# Fitting a Minibinder to a Bacterial Glyoxalase

The surface this binder covers on a bacterial glyoxalase is made of strands, adjoining loops and one side of a helix. It offers a phenylalanine, an isoleucine and a proline among charged side chains. The 81-residue minibinder meets it with its second and third helices.

Target sequence: MQIDHVQLSGPPGCEDAMRTFWESIGFFEIPKPEPLISRGGCWLRSDRAEIHIGIEDPFAPARRAHPGFVVPNLDQIADMLVGQDCELLWDEAWPGRRRFYTTDPYGNRLEFLSERP

Starting binder sequence: SEREEMKRELRELIREQEELMKKGITEKDLRMISSKLAYILLDFGYSEDMKSFHFRFKKLKTIKAKARFQYDFIKSMLKKV

Predicted structure:
């Protein structure tokens, strides 16, 4: 069993801001299957991860539920996010493993981590 | 082979963009083609080429410039594979 994708949500009209955010950190928009295009949203993929942005109306982000992404270039990802005025919350409580939390443009919580020691 | 399958997909994408350019390619059309290009490049292990494409593409100011660059880039990938 492996994760195929993670679904996140945004309000109607979120697609451009979501594309900009995710493309800044190494994701790229991919085609949705034709029958699903009318549902709105967008699908984005990196080397080894895929996310689906779905439309929710009304939308509210989950308070604590979030995906965690292992990245080989954690400091580079952090610099890209800071460069677009994202706030990062670094956490060093996990021995030998660096990580930070941030939010997407609509408040969905995200976690980025270094490799396990 | 994976290499031949990738070439087939790139050739089809080239034809699709050529048809759109004949009709007057739009920003929506450019995004559709670039998303298919991303899927191909990521699926076949060319993520660094996709990052390079995206970095250069987003600096272009006009639909005409974006279309020419995208077209030339897809053709260059076909030769590289």
């Amino acid at each position: 069993m492996q994760i195929d994708h993670v679904q996140l949500s945004g309000p109607p009209g979120c697609e451009d801001a979501m594309r900009t955010f995710w493309e800044s950190i190494g994701f790229f928009e991919i085609p949705k299957p034709e029958p699903l295009i009318s549902r709105g949203g967008c699908w984005l993929r990196s080397d080894r991860a895929e996310i689906h942005i779905g439309i929710e109306d009304p939308f509210a982000p989950a308070r604590r539920a979030h995906p965690g992404f292992v990245v080989p270039n954690l400091d580079q990802i952090a610099d890209m996010l800071v460069g677009q005025d994202c706030e990062l919350l670094w956490d060093e409580a996990w021995p030998g493993r660096r990580r930070f939390y941030t939010t997407d443009p609509y408040g969905n919580r995200l976690e980025f981590l270094s490799e396990r020691p | 082979s994976e290499r031949e399958e990738m070439k087939r997909e790139l050739r089809e994408l080239i034809r699709e963009q050529e048809e759109l350019m004949k009709k007057g390619i739009t920003e929506k059309d450019l995004r559709m083609i670039s998303s298919k290009l991303a899927y191909i490049l990521l699926d076949f292990g060319y993520s660094e080429d996709m990052k390079s494409f995206h970095f250069r593409f987003k600096k272009l100011k006009t639909i005409k410039a974006k279309a020419r660059f995208q077209y030339d880039f897809i053709k260059s990938m076909l030769k590289k594979v």

All structures and binding effects described here come from computation rather than experiment. Each trial makes one or two replacements in the reference, meaning the best design so far, and is compared with it.

## Trial 1: H54Y

What happens when H54Y puts a larger ring on the binder's third helix?

Prediction: The variant ranks far worse. In the reference, H54 rests against the target's E23 and F28, whereas the tyrosine variant cannot be placed reliably. The space beside those residues may suit the compact histidine ring better.

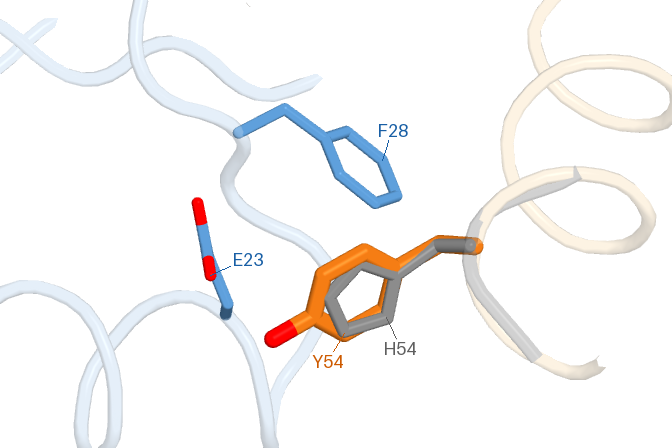
H54Y is overlaid on the reference pose near target E23 and F28, with the old side chain gray, the new one orange and target residues blue. Only one of the repeated predictions is pictured each time, with dashes for its possible hydrogen bonds; a bond that most other predictions lack is treated as absent in the text.

## Trial 2: S35V and A38V

How does the second helix take to two valines, S35V and A38V?

Prediction: The pair is expected to hurt greatly. Binder S35 lies against target E29, I30 and P31, while A38 grazes target F28 and E29. With the valines, no dependable binding arrangement emerges. Branched side chains may crowd the place where helix meets strand.

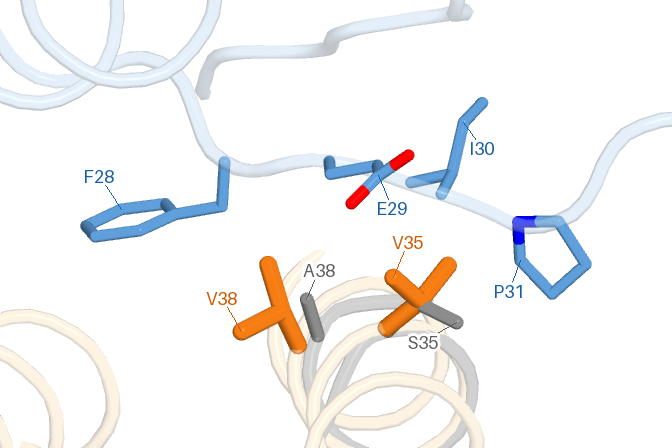
S35V and A38V are overlaid on the reference pose beside target F28, E29, I30 and P31.

## Trial 3: L42F and D43I

What follows when L42F adds a ring and D43I removes a charge?

Prediction: This is a poorer predicted binder. Originally L42 touches target F28 and R45, and D43 forms a salt bridge with that arginine. The variant sits differently: F42 meets target I25, G26, Q76, I77 and M80, with a backbone hydrogen bond to Q76, and I43 meets target P72 and N73. The new contacts apparently fail to make up for the old ones.

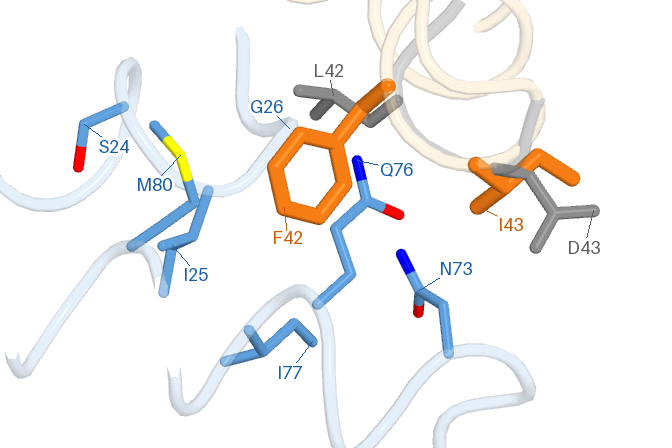
L42F and D43I appear with the old binder laid onto the new pose, near target I25, G26, N73, Q76, I77 and M80.

## Trial 4: M50Q and K51R

What do M50Q and K51R do on the third helix?

Prediction: They are predicted to destabilize the complex severely. Binder M50 and K51 both lean on target F28, and replacing them leaves the binder's position uncertain. A polar amide may cover that ring less well than methionine does, though the arginine could also contribute.

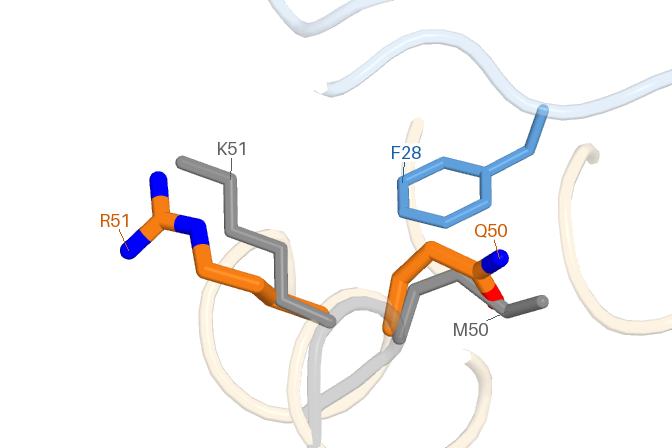
M50Q and K51R are superimposed on the reference pose at target F28.

## Trial 5: R31E and A38D

How does the binder fare with two new acids, R31E and A38D?

Prediction: It ranks much worse. Binder R31 touches target R19 despite their shared positive charge, and A38 skims target F28 and E29. Reversing the charge at 31 looks attractive, yet no reliable placement results. Either acid might be repelled by target E29.

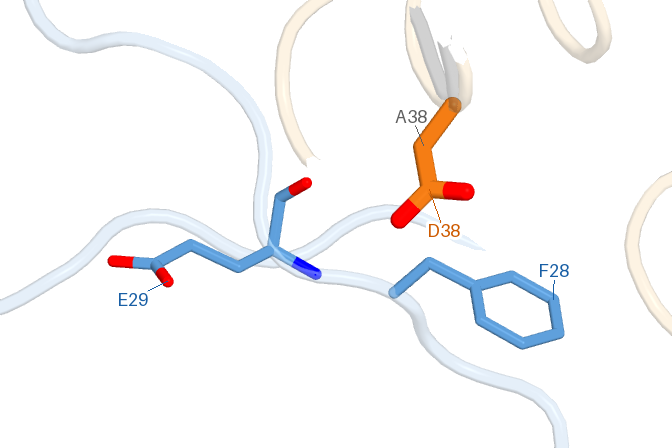
A38D is overlaid on the reference pose beside target F28 and E29.

## Trial 6: A38L and S47D

Does combining A38L with S47D help or hurt?

Prediction: It is expected to hurt badly. The original residues make only glancing contact, A38 with target F28 and E29, and S47 with target D47. The variant has no trustworthy fit. Leucine may need more room than is available, and the new aspartate may repel the target's own.

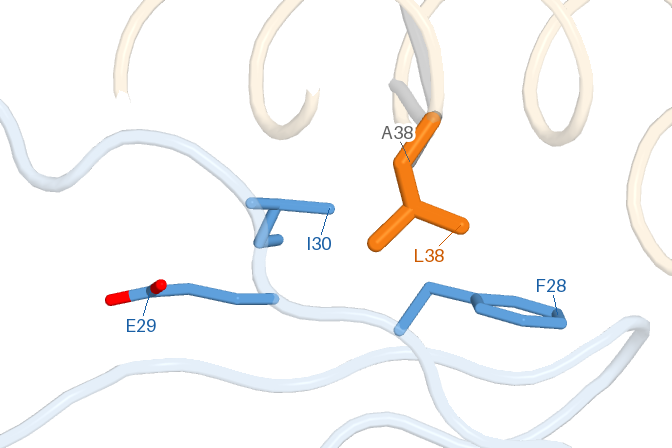
A38L is superimposed on the reference pose near target F28, E29 and I30.

## Trial 7: A38G and Y39S

What comes of shrinking two neighbors through A38G and Y39S?

Prediction: The design ranks worse. G38 loses alanine's light touch on target F28 and E29. Where Y39 rests on target I30, S39 only brushes I30 and P31. Reduced coverage could explain the result, as could glycine's tendency to loosen a helix.

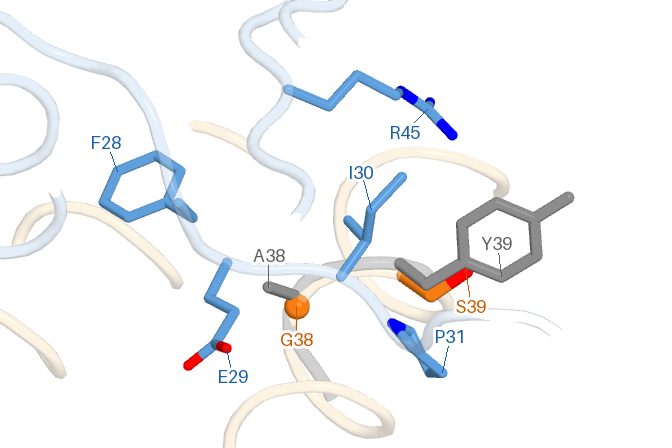
Y39S and A38G are shown with target F28, E29, I30, P31 and R45.

## Trial 8: K28D and S76A

What is the effect of K28D in the second helix and S76A in the fourth?

Prediction: The pair ranks better and is carried forward into a new reference. Neither position holds a steady contact with the target before or after, so direct contacts do not explain the gain. Elsewhere, binder R31 stops pressing against target R19, a change of uncertain importance.

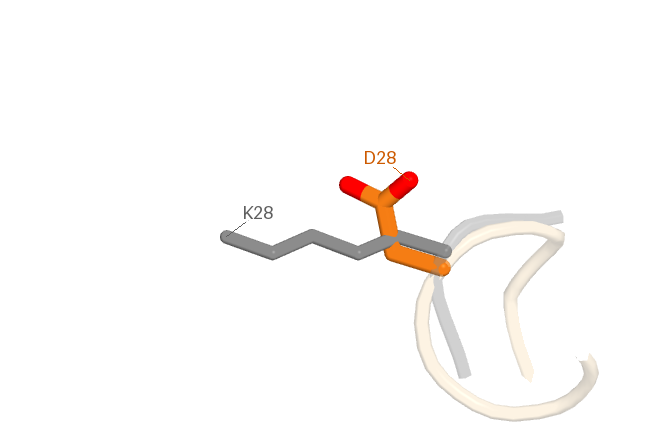
K28D is shown with no target residue near enough to be drawn.

## Trial 9: S35A

Does it matter if S35A removes a single hydroxyl group?

Prediction: The replacement is predicted to stabilize the complex, and it joins the reference. Alanine keeps serine's contacts with target E29, I30 and P31. Binder Y39 now also reaches target P31, and R31 again touches target R19. A small, nonpolar residue that favors helices plausibly suits this close approach to isoleucine and proline.

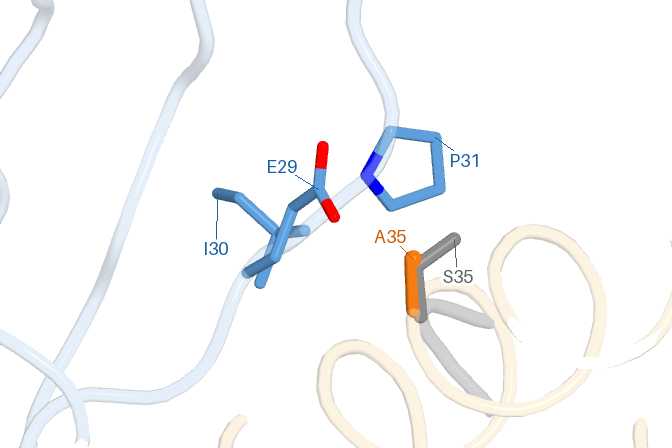
S35A is shown against target E29, I30 and P31.

## Trial 10: A35Y and K51V

How do A35Y and K51V compare with the updated reference?

Prediction: They make a far poorer predicted binder. In the reference, A35 nestles against target E29, I30 and P31, and K51 lies along target F28. The variant finds no convincing position. Tyrosine probably overfills the space at 35, although the shorter valine may also matter.

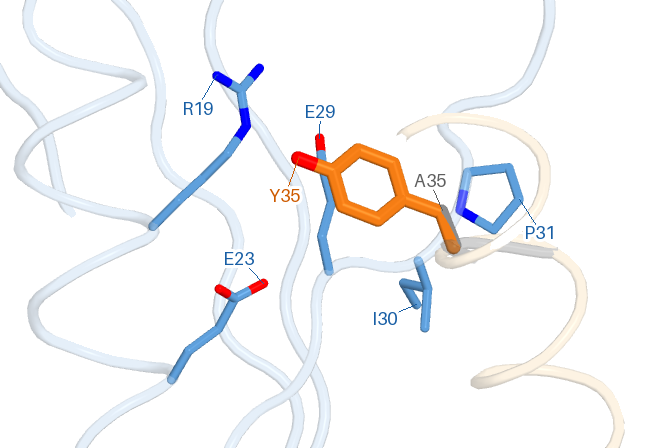
A35Y is overlaid on the reference pose among target R19, E23, E29, I30 and P31.

## Trial 11: L42Y and M50I

What happens when L42Y accompanies M50I?

Prediction: A large destabilization of the complex is predicted. Binder L42 and M50 share target F28, and L42 also touches target R45. After the replacements, the binding geometry is uncertain. Both new residues offer nonpolar surface, so the difficulty may lie in their shapes.

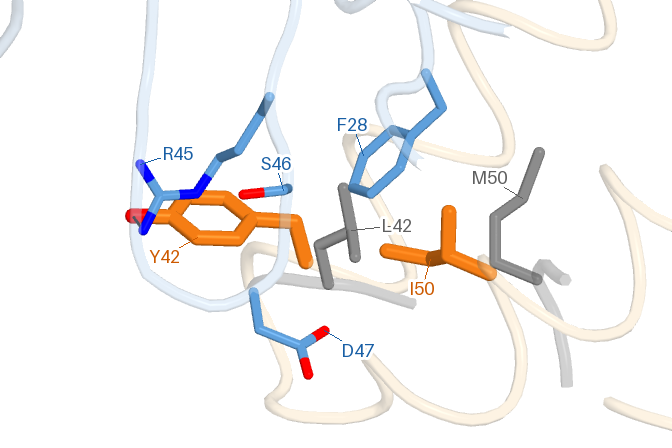
L42Y and M50I are shown near target F28, R45, S46 and D47.

## Trial 12: L42F and H54L

Where does a design carrying L42F and H54L rank?

Prediction: It ranks far worse. The reference sets L42 against target F28 and R45, and H54 against target E23 and F28, but the variant's contacts cannot be assigned with confidence. An aromatic residue at 42 again accompanies a loss, which suggests a size limit without isolating one.

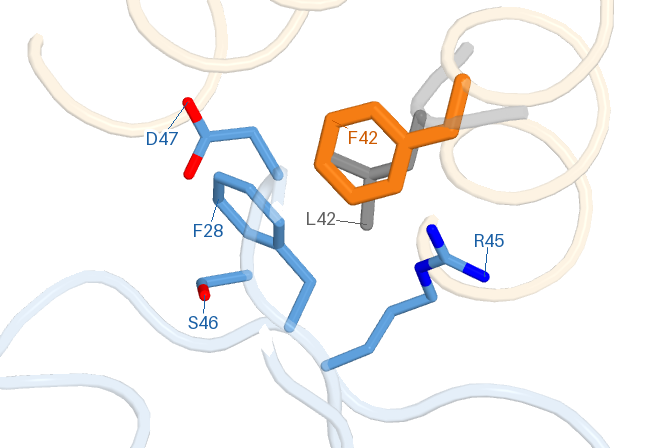
L42F is shown beside target F28, R45, S46 and D47.

## Trial 13: Y39K and K51Q

What results when Y39K adds one lysine and K51Q removes another?

Prediction: This is a better predicted binder, and it becomes the reference. K39 keeps tyrosine's contacts with target I30 and P31, and Q51 stays against target F28, although binder L42 loses its contact with that ring. The carbon stems of lysine and glutamine may provide packing while their tips remain in water. Neither replacement can be credited alone.

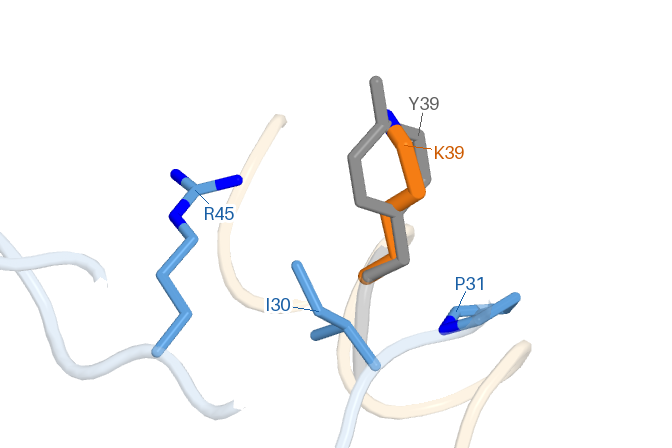
Y39K is shown with target I30, P31 and R45.

## Trial 14: R31N and K39H

How does the complex respond to R31N together with K39H?

Prediction: These replacements are expected to hurt considerably. In the current reference, R31 touches target R19 and E29 and forms a salt bridge with the latter, whereas N31 makes no lasting contact. H39 retains target I30 but gives up P31, and binder A35 loses target E29. Reach and positive charge may both count along this edge.

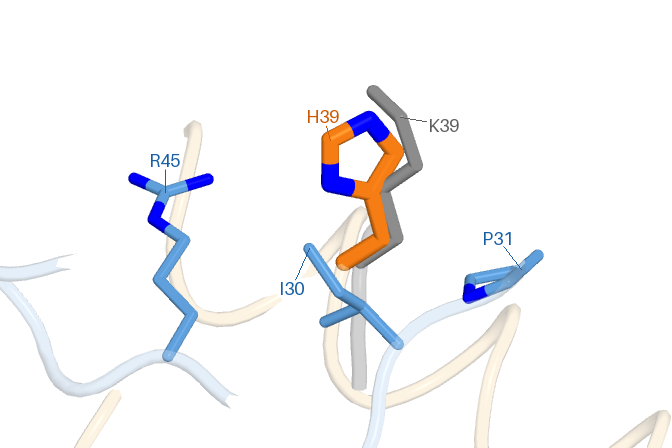
K39H is shown near target I30, P31 and R45.

## Trial 15: M50L

What does M50L, one hydrophobic residue for another, do by itself?

Prediction: It yields a much poorer predicted binder. Both methionine and leucine contact target F28, so the contacts alone do not explain the drop. Methionine's flexible, unbranched chain and polarizable sulfur may fit the aromatic ring in a way leucine cannot.

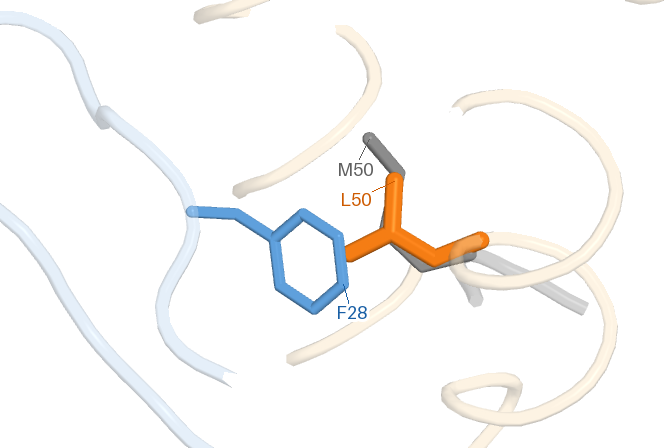
M50L is shown against target F28.

## Trial 16: L42Y and D43N

What is the outcome of pairing L42Y with D43N?

Prediction: The pair is predicted to destabilize the complex sharply. The reference holds target R45 through packing and a backbone hydrogen bond at L42, plus the salt bridge from D43. The variant has no well-defined placement. Neutral asparagine cannot preserve the charge pairing, and tyrosine may add crowding.

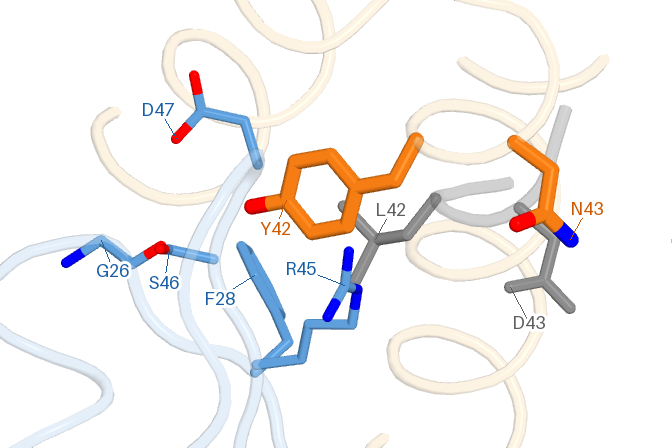
L42Y and D43N are shown among target G26, F28, R45, S46 and D47.

## Trial 17: H54R

How does a long, positive side chain fare in H54R?

Prediction: The variant ranks worse. Histidine touches target E23 and F28. Arginine might seem a natural partner for that glutamate, but it makes no persistent contact with the target. The binder shifts, and its A35 loses target E29. Fit appears to matter more here than an opposite charge.

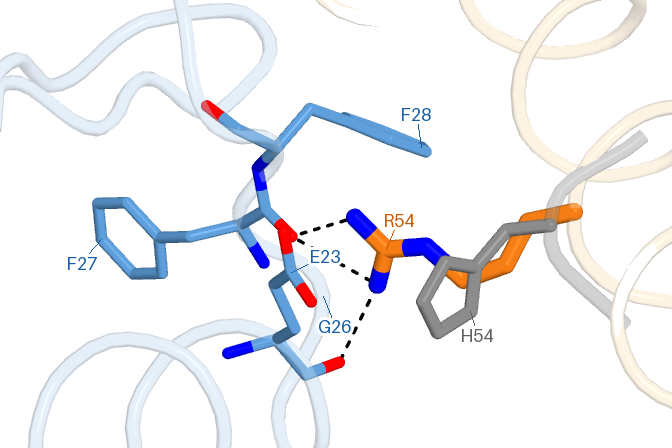
H54R is shown with target E23, G26, F27 and F28.

## Trial 18: R31I and A35N

Do R31I and A35N strengthen or weaken the modelled complex?

Prediction: They are expected to hurt a great deal. Binder R31 contacts target R19 and E29, with A35 tucked against target E29, I30 and P31, but the variant cannot be positioned with any certainty. Isoleucine cannot form the salt bridge to E29, and asparagine may be too large or polar for position 35.

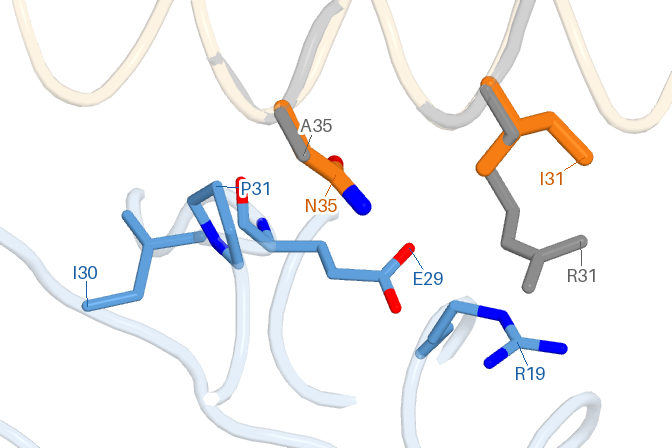
A35N and R31I are overlaid on the reference pose near target R19, E29, I30 and P31.

## Trial 19: A35L and Q51N

What happens when A35L lengthens one side chain and Q51N shortens another?

Prediction: The design ranks much worse. L35 still meets target E29, I30 and P31, and N51 still meets target F28. Elsewhere, binder L42 regains target F28 while R31 parts from target R19. These contacts do not clearly explain the loss, though leucine may wedge the helix into a less favorable fit.

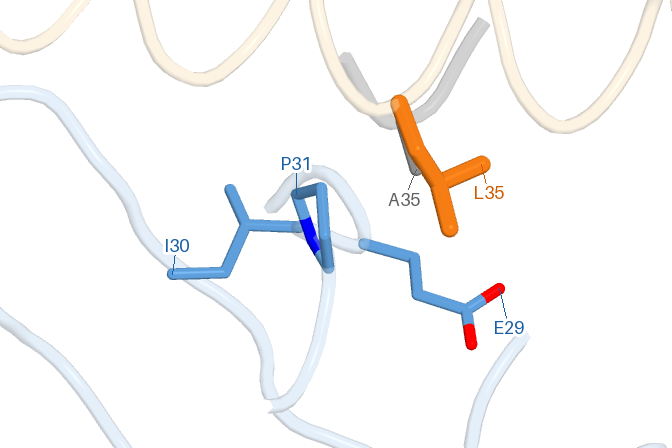
A35L is shown against target E29, I30 and P31.

## The resulting design

The best design is the reference established in trial 13. It carries K28D, S35A, Y39K, K51Q and S76A, ranks far better than the starting binder, and has a confidently predicted interface.

Final binder sequence: SEREEMKRELRELIREQEELMKKGITEDDLRMISAKLAKILLDFGYSEDMQSFHFRFKKLKTIKAKARFQYDFIKAMLKKV

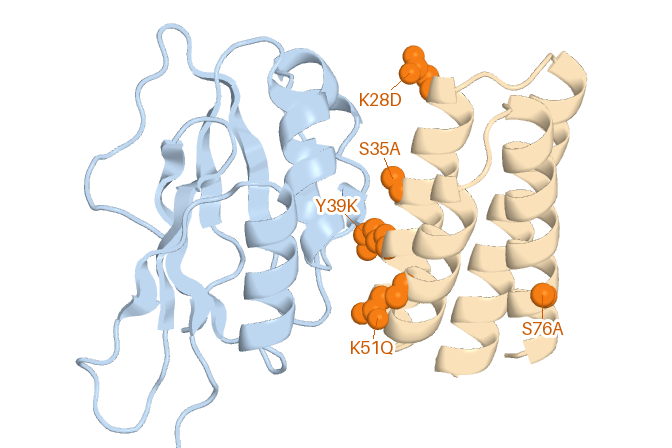
The whole final complex is shown with the target pale blue, the binder pale orange and the side chains that differ from the start as orange spheres.

## What this target wants from a binder

Along target E29, I30 and P31, the predictions favor a closely seated helix with alanine at binder position 35, the only gain traced to a single replacement. Long side chains flank it: R31 pairs with target E29, and K39 lies across target I30 and P31. Farther along the helix, the favored design holds target R45 with leucine at 42 and a negative charge at 43.

Around target F28, the predictions favor methionine at binder position 50 and histidine at 54, which also touches target E23. Single replacements support keeping both. Glutamine at 51 suits the same ring in the company of K39, and the small, neutral S47 rests against target D47.

The predictions argue against leucine at 50 and tyrosine or arginine at 54. They also discourage larger side chains at 35 and 38, aromatic rings at 42, and giving up R31 or D43, although these warnings rest on paired replacements. Overall, they favor close fit and well-placed charges over added hydrophobic bulk.